Nanobody variants against a PqqD family protein

The binder covers an exposed strand of the target and the largely hydrophobic surface between that strand and a neighbouring helix. The target is a PqqD family protein from the Terrabacteria group, and the binder is a nanobody. All structures and binding effects here, however plausible, are computed rather than measured.

Target sequence: MKIKKGFVLRDVAGRSVVVATGAAAKKFRGMIMLNDTGKEIWIRLQKGMDQEEIIRSMAEDYEVSEEKVTADVQSLIGQMQENGFLEE

Starting nanobody: QLQLVESGGGLVQPGGSLRLSCEASGFTFPYYAMYWYRQAPGKQRELVAFIYSDGSTIYADSVKGRFTISRDNAKNTVYLQMNSLRPEDTAIYYCAKLDVEIDITIFYWGKGTPVTVSS

Modelled complex:
Amino acid sequence: MKIKKGFVLRDVAGRSVVVATGAAAKKFRGMIMLNDTGKEIWIRLQKGMDQEEIIRSMAEDYEVSEEKVTADVQSLIGQMQENGFLEE
Amino acid sequence: QLQLVESGGGLVQPGGSLRLSCEASGFTFPYYAMYWYRQAPGKQRELVAFIYSDGSTIYADSVKGRFTISRDNAKNTVYLQMNSLRPEDTAIYYCAKLDVEIDITIFYWGKGTPVTVSS
């Protein structure tokens, strides 16, 4: 699964913000704010990782159980699917 | 599907009044707080007022006593009554909704409705 084109991640005043550009901006007038965990999930989605790969990668990188990261990853991916930010 | 459509802006003389409306669709309007923001040319967007689902309200100090936010849940509409308008109230006024989830916050806004306060 991949994030639709036109969503650009920026650091603004110490916050992780995603803005829509181009065609995405025509469908979405808004701003997406991510905490540190959300940013790390977003980056992996941009690389084209699937849900299992993201969970494993984050569990390894932060030395936490896969169980602990699964809820965060599932929630964020679900929210992105509901809002139409992911390619089908 | 989610839409916020602002209206009611215009040109008004200092001391005058305007009532802004924002019609909302694509979400369960009565359960969400709604906001008005404004942005003047060359300035950052600032919060004007917000109204919680229970009807409680918060205002920026610069508009307290002059502006009133209200909502009509039957019409999925939020209002901003602006009285005693001043030239510094000149801005584009935006209606907004905020979605907060575990690791992601999504802020939505409409196209805005321009307000000009001038002689």

Numbering is sequential along each chain, with no antibody scheme. Edits name binder residues, and the residues they touch are the target's. The binder's CDR3 loop lies along the target strand, with D103, T105, F107 and framework W109 forming backbone hydrogen bonds to target N35, M33, M31 and R29. Each step edits the parent, the best design so far.

Step 1 is I102→N + Y108→T. I102 grazes target N35, D72 and S75, while Y108 rests on F28 and hydrogen-bonds to N83. When the pair is introduced, the predicted complex is much weaker. No reliable pose emerges, and the effects of the two edits cannot be separated.

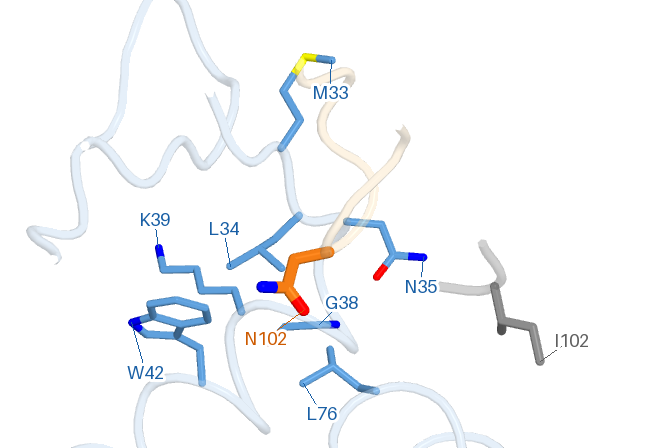
I102→N laid onto the parent's pose, with the old side chain gray, the new one orange, and target residues including L34, N35 and L76 blue. Each close-up shows one of several predicted models, with close polar atoms joined by dashes; the text counts only contacts that most of the models share.

Step 2 is I106→F + F107→K. I106 sits among target F28, I32, Q79, N83 and F85, and F107 lies against M31. The model expects binding to fall sharply and cannot place the binder with confidence. Crowding at 106 or a charge beside methionine could be responsible.

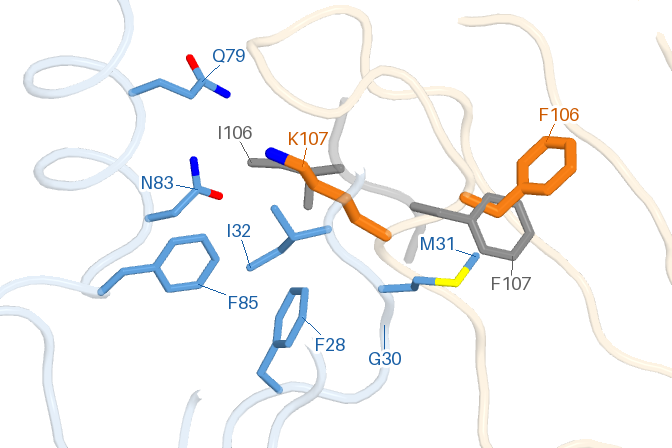
I106→F + F107→K on the parent's pose, with target F28, M31 and F85.

Step 3 is F107→D alone, replacing the ring against target M31. According to the structural model, it greatly decreases binding, and the pose is uncertain. Aspartate can offer the same backbone hydrogen bond, so the likely problem is a short, charged side chain facing nonpolar methionine.

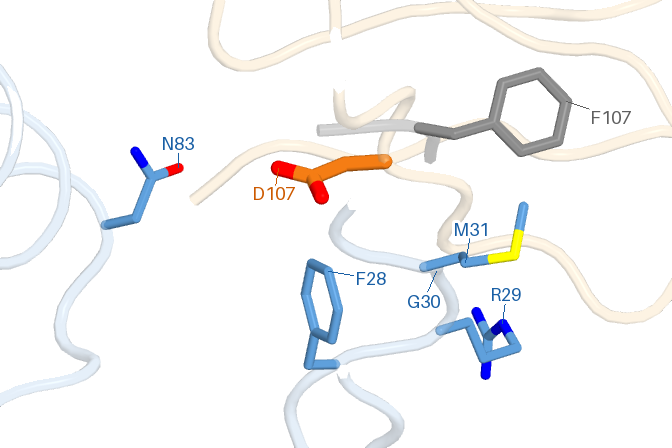
F107→D on the parent's pose, with target G30 and M31.

Step 4 is T105→I + I106→Q. T105 pairs with and leans on target M33, and I106 reaches F28 and F85. The predicted outcome is a large loss of binding, with no dependable structure. A polar amide may suit those aromatic rings poorly, though the edit at 105 could contribute.

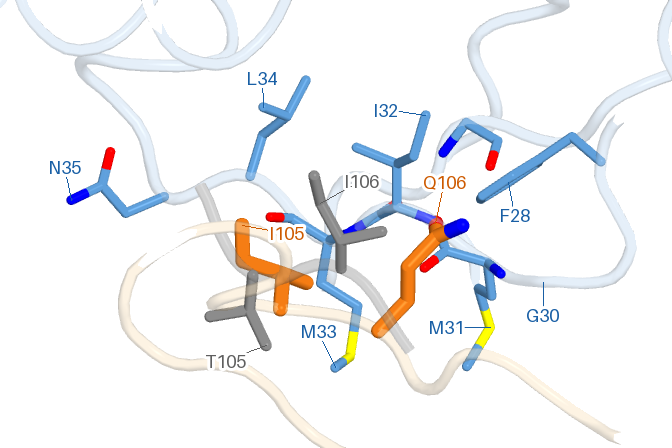
T105→I + I106→Q on the parent's pose, with target F28, I32 and M33.

Step 5 is I102→L + T105→W, changing a marginal contact near target N35 and the side chain on M33. The computed binding call is a large loss. The pose is unresolved. Tryptophan's bulk is a plausible cause, but it is not tested alone.

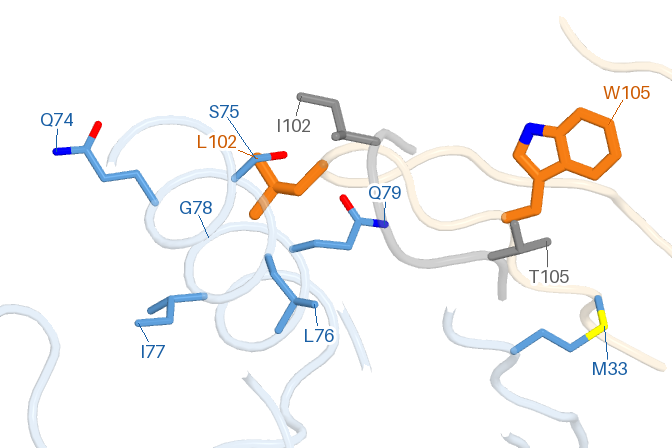
I102→L + T105→W on the parent's pose, with target M33, S75 and L76.

Step 6 is D103→G + F107→S. D103 hydrogen-bonds to target N35, touches T37 and lies near the like-charged D72, while F107 covers M31. Predicted affinity declines from the parent, and no clear pose remains. Both side chains shrink, so lost packing may outweigh any relief of repulsion.

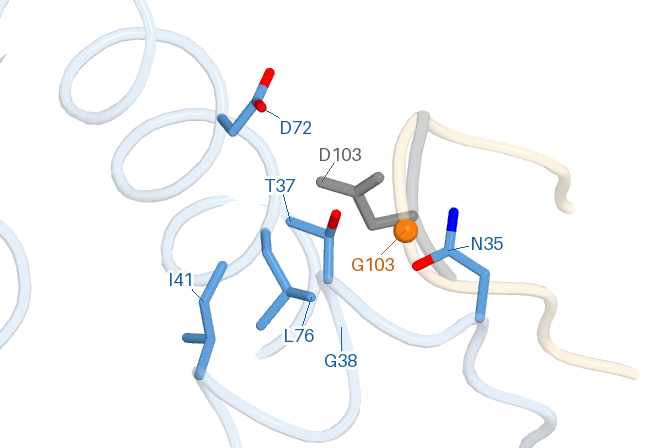
D103→G with target N35, T37 and D72.

Step 7 is I106→R, at the isoleucine against target F28, I32 and F85. With arginine introduced, the modelled complex is far weaker and has no trustworthy pose. This single edit suggests that the hydrophobic patch cannot accommodate a long, charged side chain.

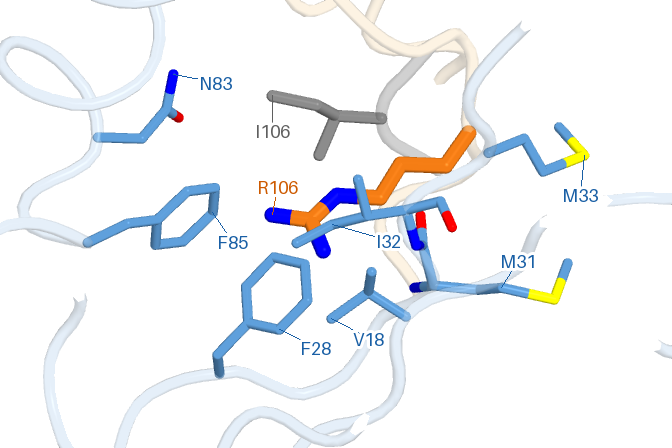
I106→R on the parent's pose, with target F28, I32 and F85.

Step 8 is F29→E + F107→D. Binder F29, in CDR1, has no consistent target contact, and F107 rests on target M31. The model expects binding to drop steeply, with no settled pose. F107→D does this by itself, so the step says little about position 29.

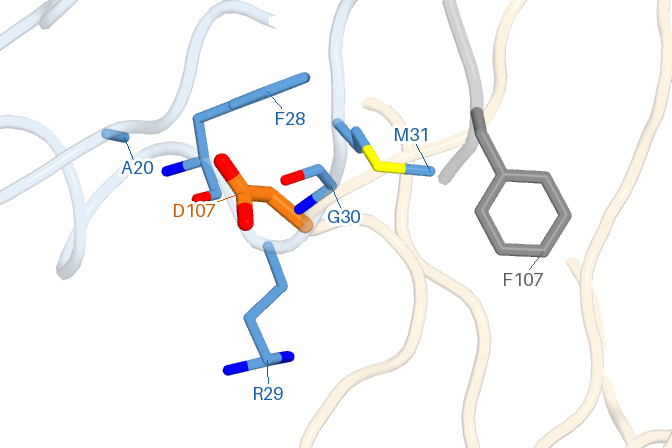
F107→D on the parent's pose, with target F28, R29 and M31.

Step 9 is E101→Y, at a glutamate lying against target Q79. According to the model, the edit increases binding. Tyrosine keeps that contact and adds a hydrogen bond to Q79, so a neutral ring with a hydroxyl probably suits this amide better. Elsewhere, binder F107 gains contact with M33, while I104, T105 and W109 lose their packing against Q79, M33 and M31, respectively. E101→Y is carried forward.

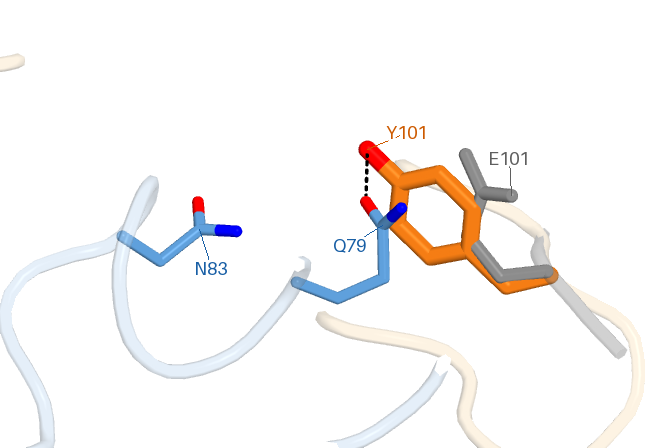
E101→Y with target Q79 and N83.

Step 10 is T105→F + Y108→M. T105 now holds target M33 only through the backbone, and Y108 meets F28 and N83. The computed outcome is a large loss of binding. F105 adds packing on M33, and M108 keeps F28 but loses the N83 hydrogen bond. Binder Y32 gains a hydrogen bond to target E82, and binder I104 regains Q79. These contacts do not explain so large a drop.

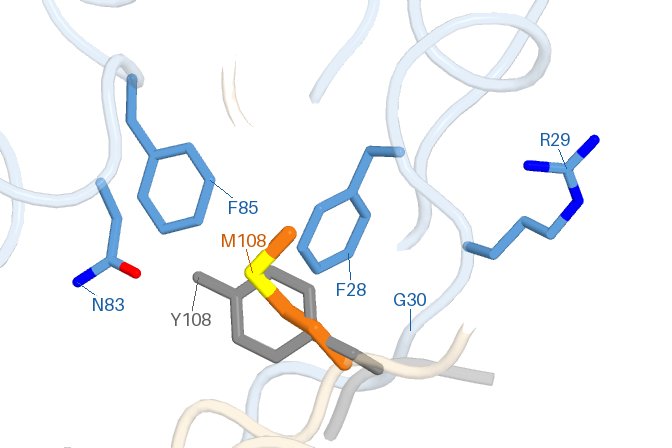
Y108→M with target F28 and N83.

Step 11 is D99→E + I106→R. D99 only brushes target N83, and I106 contacts F28, N83 and F85. The predicted call is a heavy loss, without a credible pose. Arginine at 106 is probably sufficient cause, as in step 7.

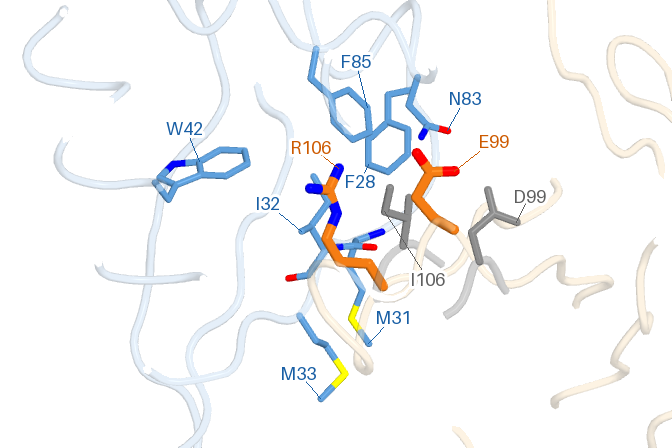
D99→E + I106→R on the parent's pose, with target F28, N83 and F85.

Step 12 is I106→R + F107→Q. I106 occupies the same patch, and F107 spans target M31 and M33. Expected affinity falls far below the parent's, and the binder's placement is uncertain. Both edits put polar groups against nonpolar surface, which likely accounts for the loss.

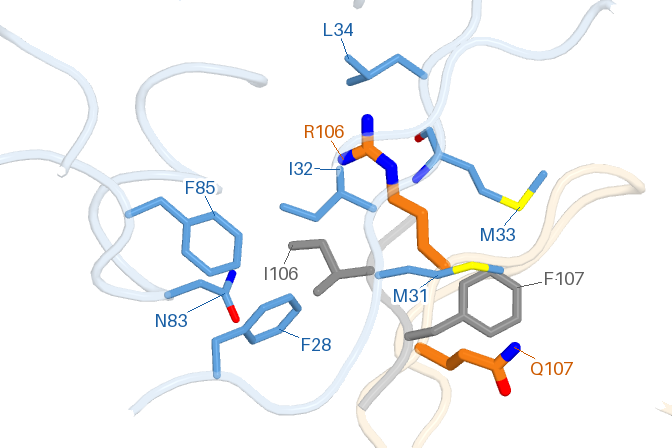
I106→R + F107→Q on the parent's pose, with target F28, M31, M33 and F85.

Step 13 is D99→T + D103→H. D99 skims target N83, and D103 sits on N35 and T37, close to D72. When these edits are introduced, the predicted complex is tighter. T99 makes no lasting contact. H103 keeps the aspartate's contacts and also packs against D72 and hydrogen-bonds to it. Binder W109 regains M31, while Y101 loses its hydrogen bond to Q79. Replacing repulsion with a hydrogen bond is a plausible reason, though neither edit is isolated. Both are carried forward.

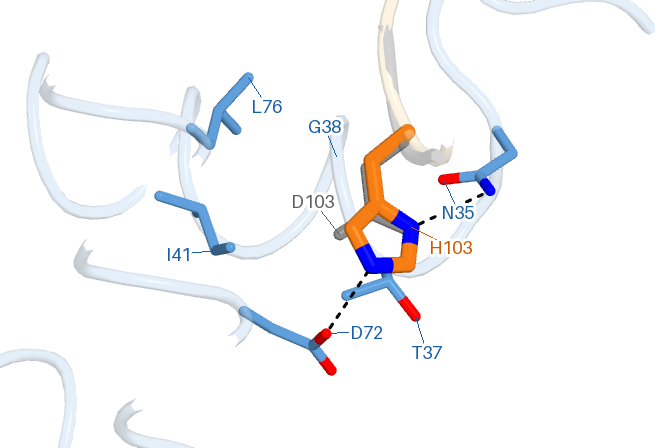
D103→H with target N35, T37 and D72.

Step 14 is I106→R in this new parent, where isoleucine still touches target F28, N83 and F85. The model expects binding to fall sharply and finds no convincing pose. The gains elsewhere apparently cannot offset arginine in this patch.

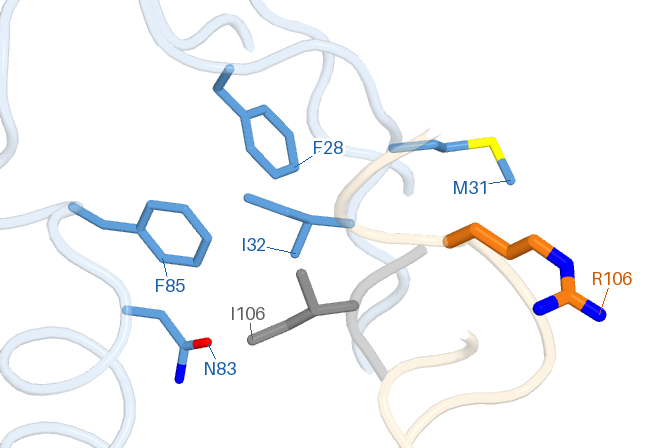
I106→R on the parent's pose, with target F28, N83 and F85.

Step 15 is T105→L + Y108→D. T105 pairs with the backbone of target M33, and Y108 engages F28 and N83. According to the model, binding is about the same, so the parent stays. L105 adds packing on M33, while D108 loses the N83 hydrogen bond and only grazes F28, R29 and G30. The effects may cancel, or Y108 may matter less than its contacts suggest.

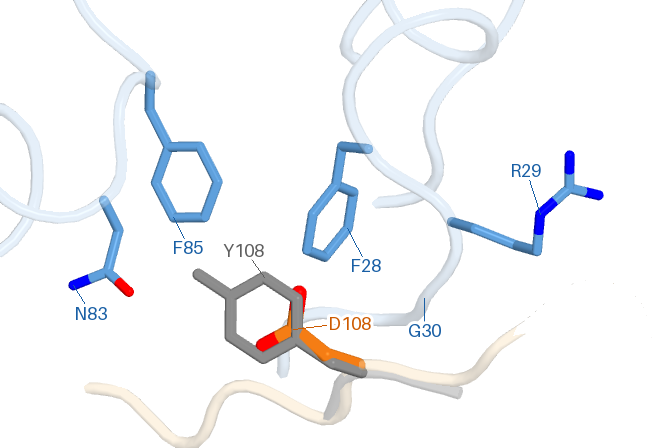
Y108→D with target F28, R29, G30 and N83.

Step 16 is Y31→T + T99→D. Neither binder Y31, in CDR1, nor T99 touches the target steadily. The predicted outcome is a gain in binding. T31 also makes no steady contact, and the restored D99 just brushes N83, so the contacts leave the gain unexplained. Both edits are kept.

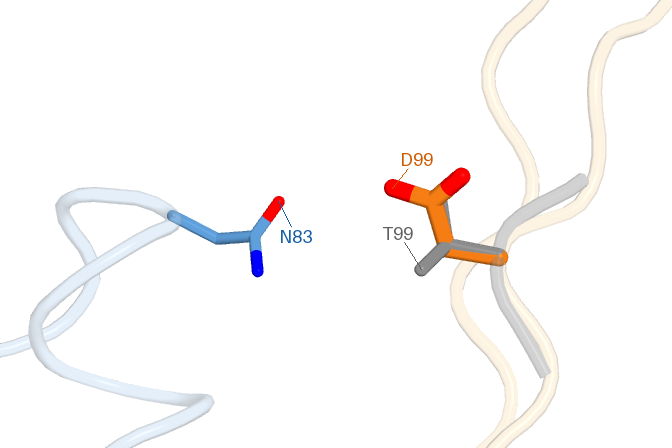
T99→D with target N83.

Step 17 is I106→Y + F107→Y. I106 contacts target F28, N83 and F85, and F107 covers M31 and M33. The modelled binding call is a loss. Y107 retains the phenylalanine's contacts, while Y106 trades F28 for I32. A ring may fit less well at 106, though the added hydroxyl at 107 could also matter.

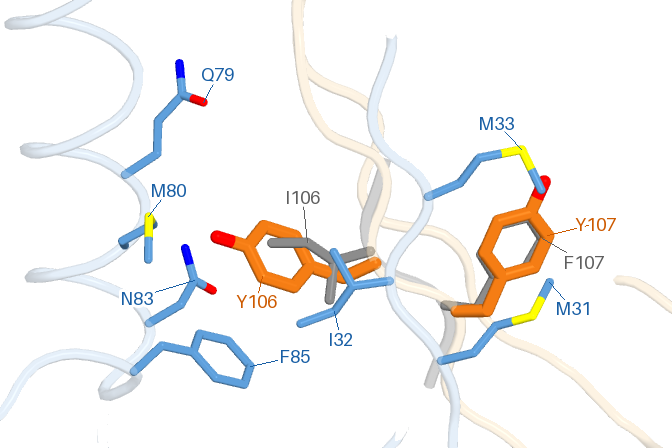
I106→Y + F107→Y with target M31, I32, M33 and F85.

The best design is the one from step 16, which differs from the start by Y31→T + E101→Y + D103→H. It is predicted to bind far better than the start, with moderate confidence in the interface.

Final nanobody: QLQLVESGGGLVQPGGSLRLSCEASGFTFPTYAMYWYRQAPGKQRELVAFIYSDGSTIYADSVKGRFTISRDNAKNTVYLQMNSLRPEDTAIYYCAKLDVYIHITIFYWGKGTPVTVSS

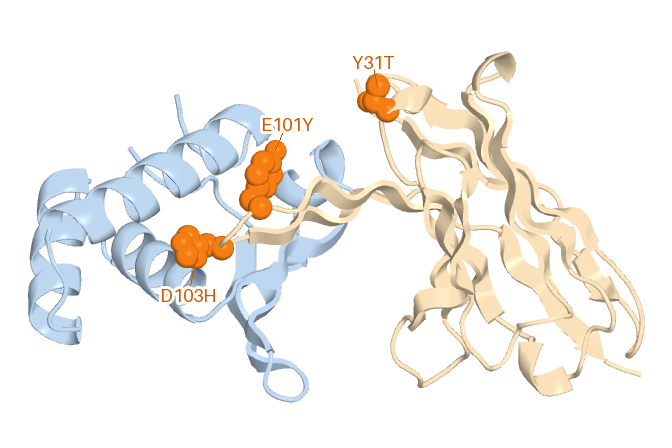
The final complex, with the target pale blue, the binder pale orange and the side chains that differ from the start as orange spheres.

For this target, the predictions favor a binder whose backbone pairs with the exposed strand through positions 103, 105, 107 and 109, supported by hydrophobic side chains. Isoleucine suits 106, against target F28 and F85, and phenylalanine suits 107, over M31 and M33. Binder I104, against target I32, L34, L76 and Q79, and binder W109 also supply packing, though neither is varied. At the polar edge, the predictions favor tyrosine at 101 beside Q79 and, less certainly, histidine in place of an acid at 103 near D72.

They argue most clearly against arginine at 106 and aspartate at 107. Aromatic rings at 105 or 106, and other polar side chains at 106 or 107, also look unfavorable, but that evidence comes only from paired edits.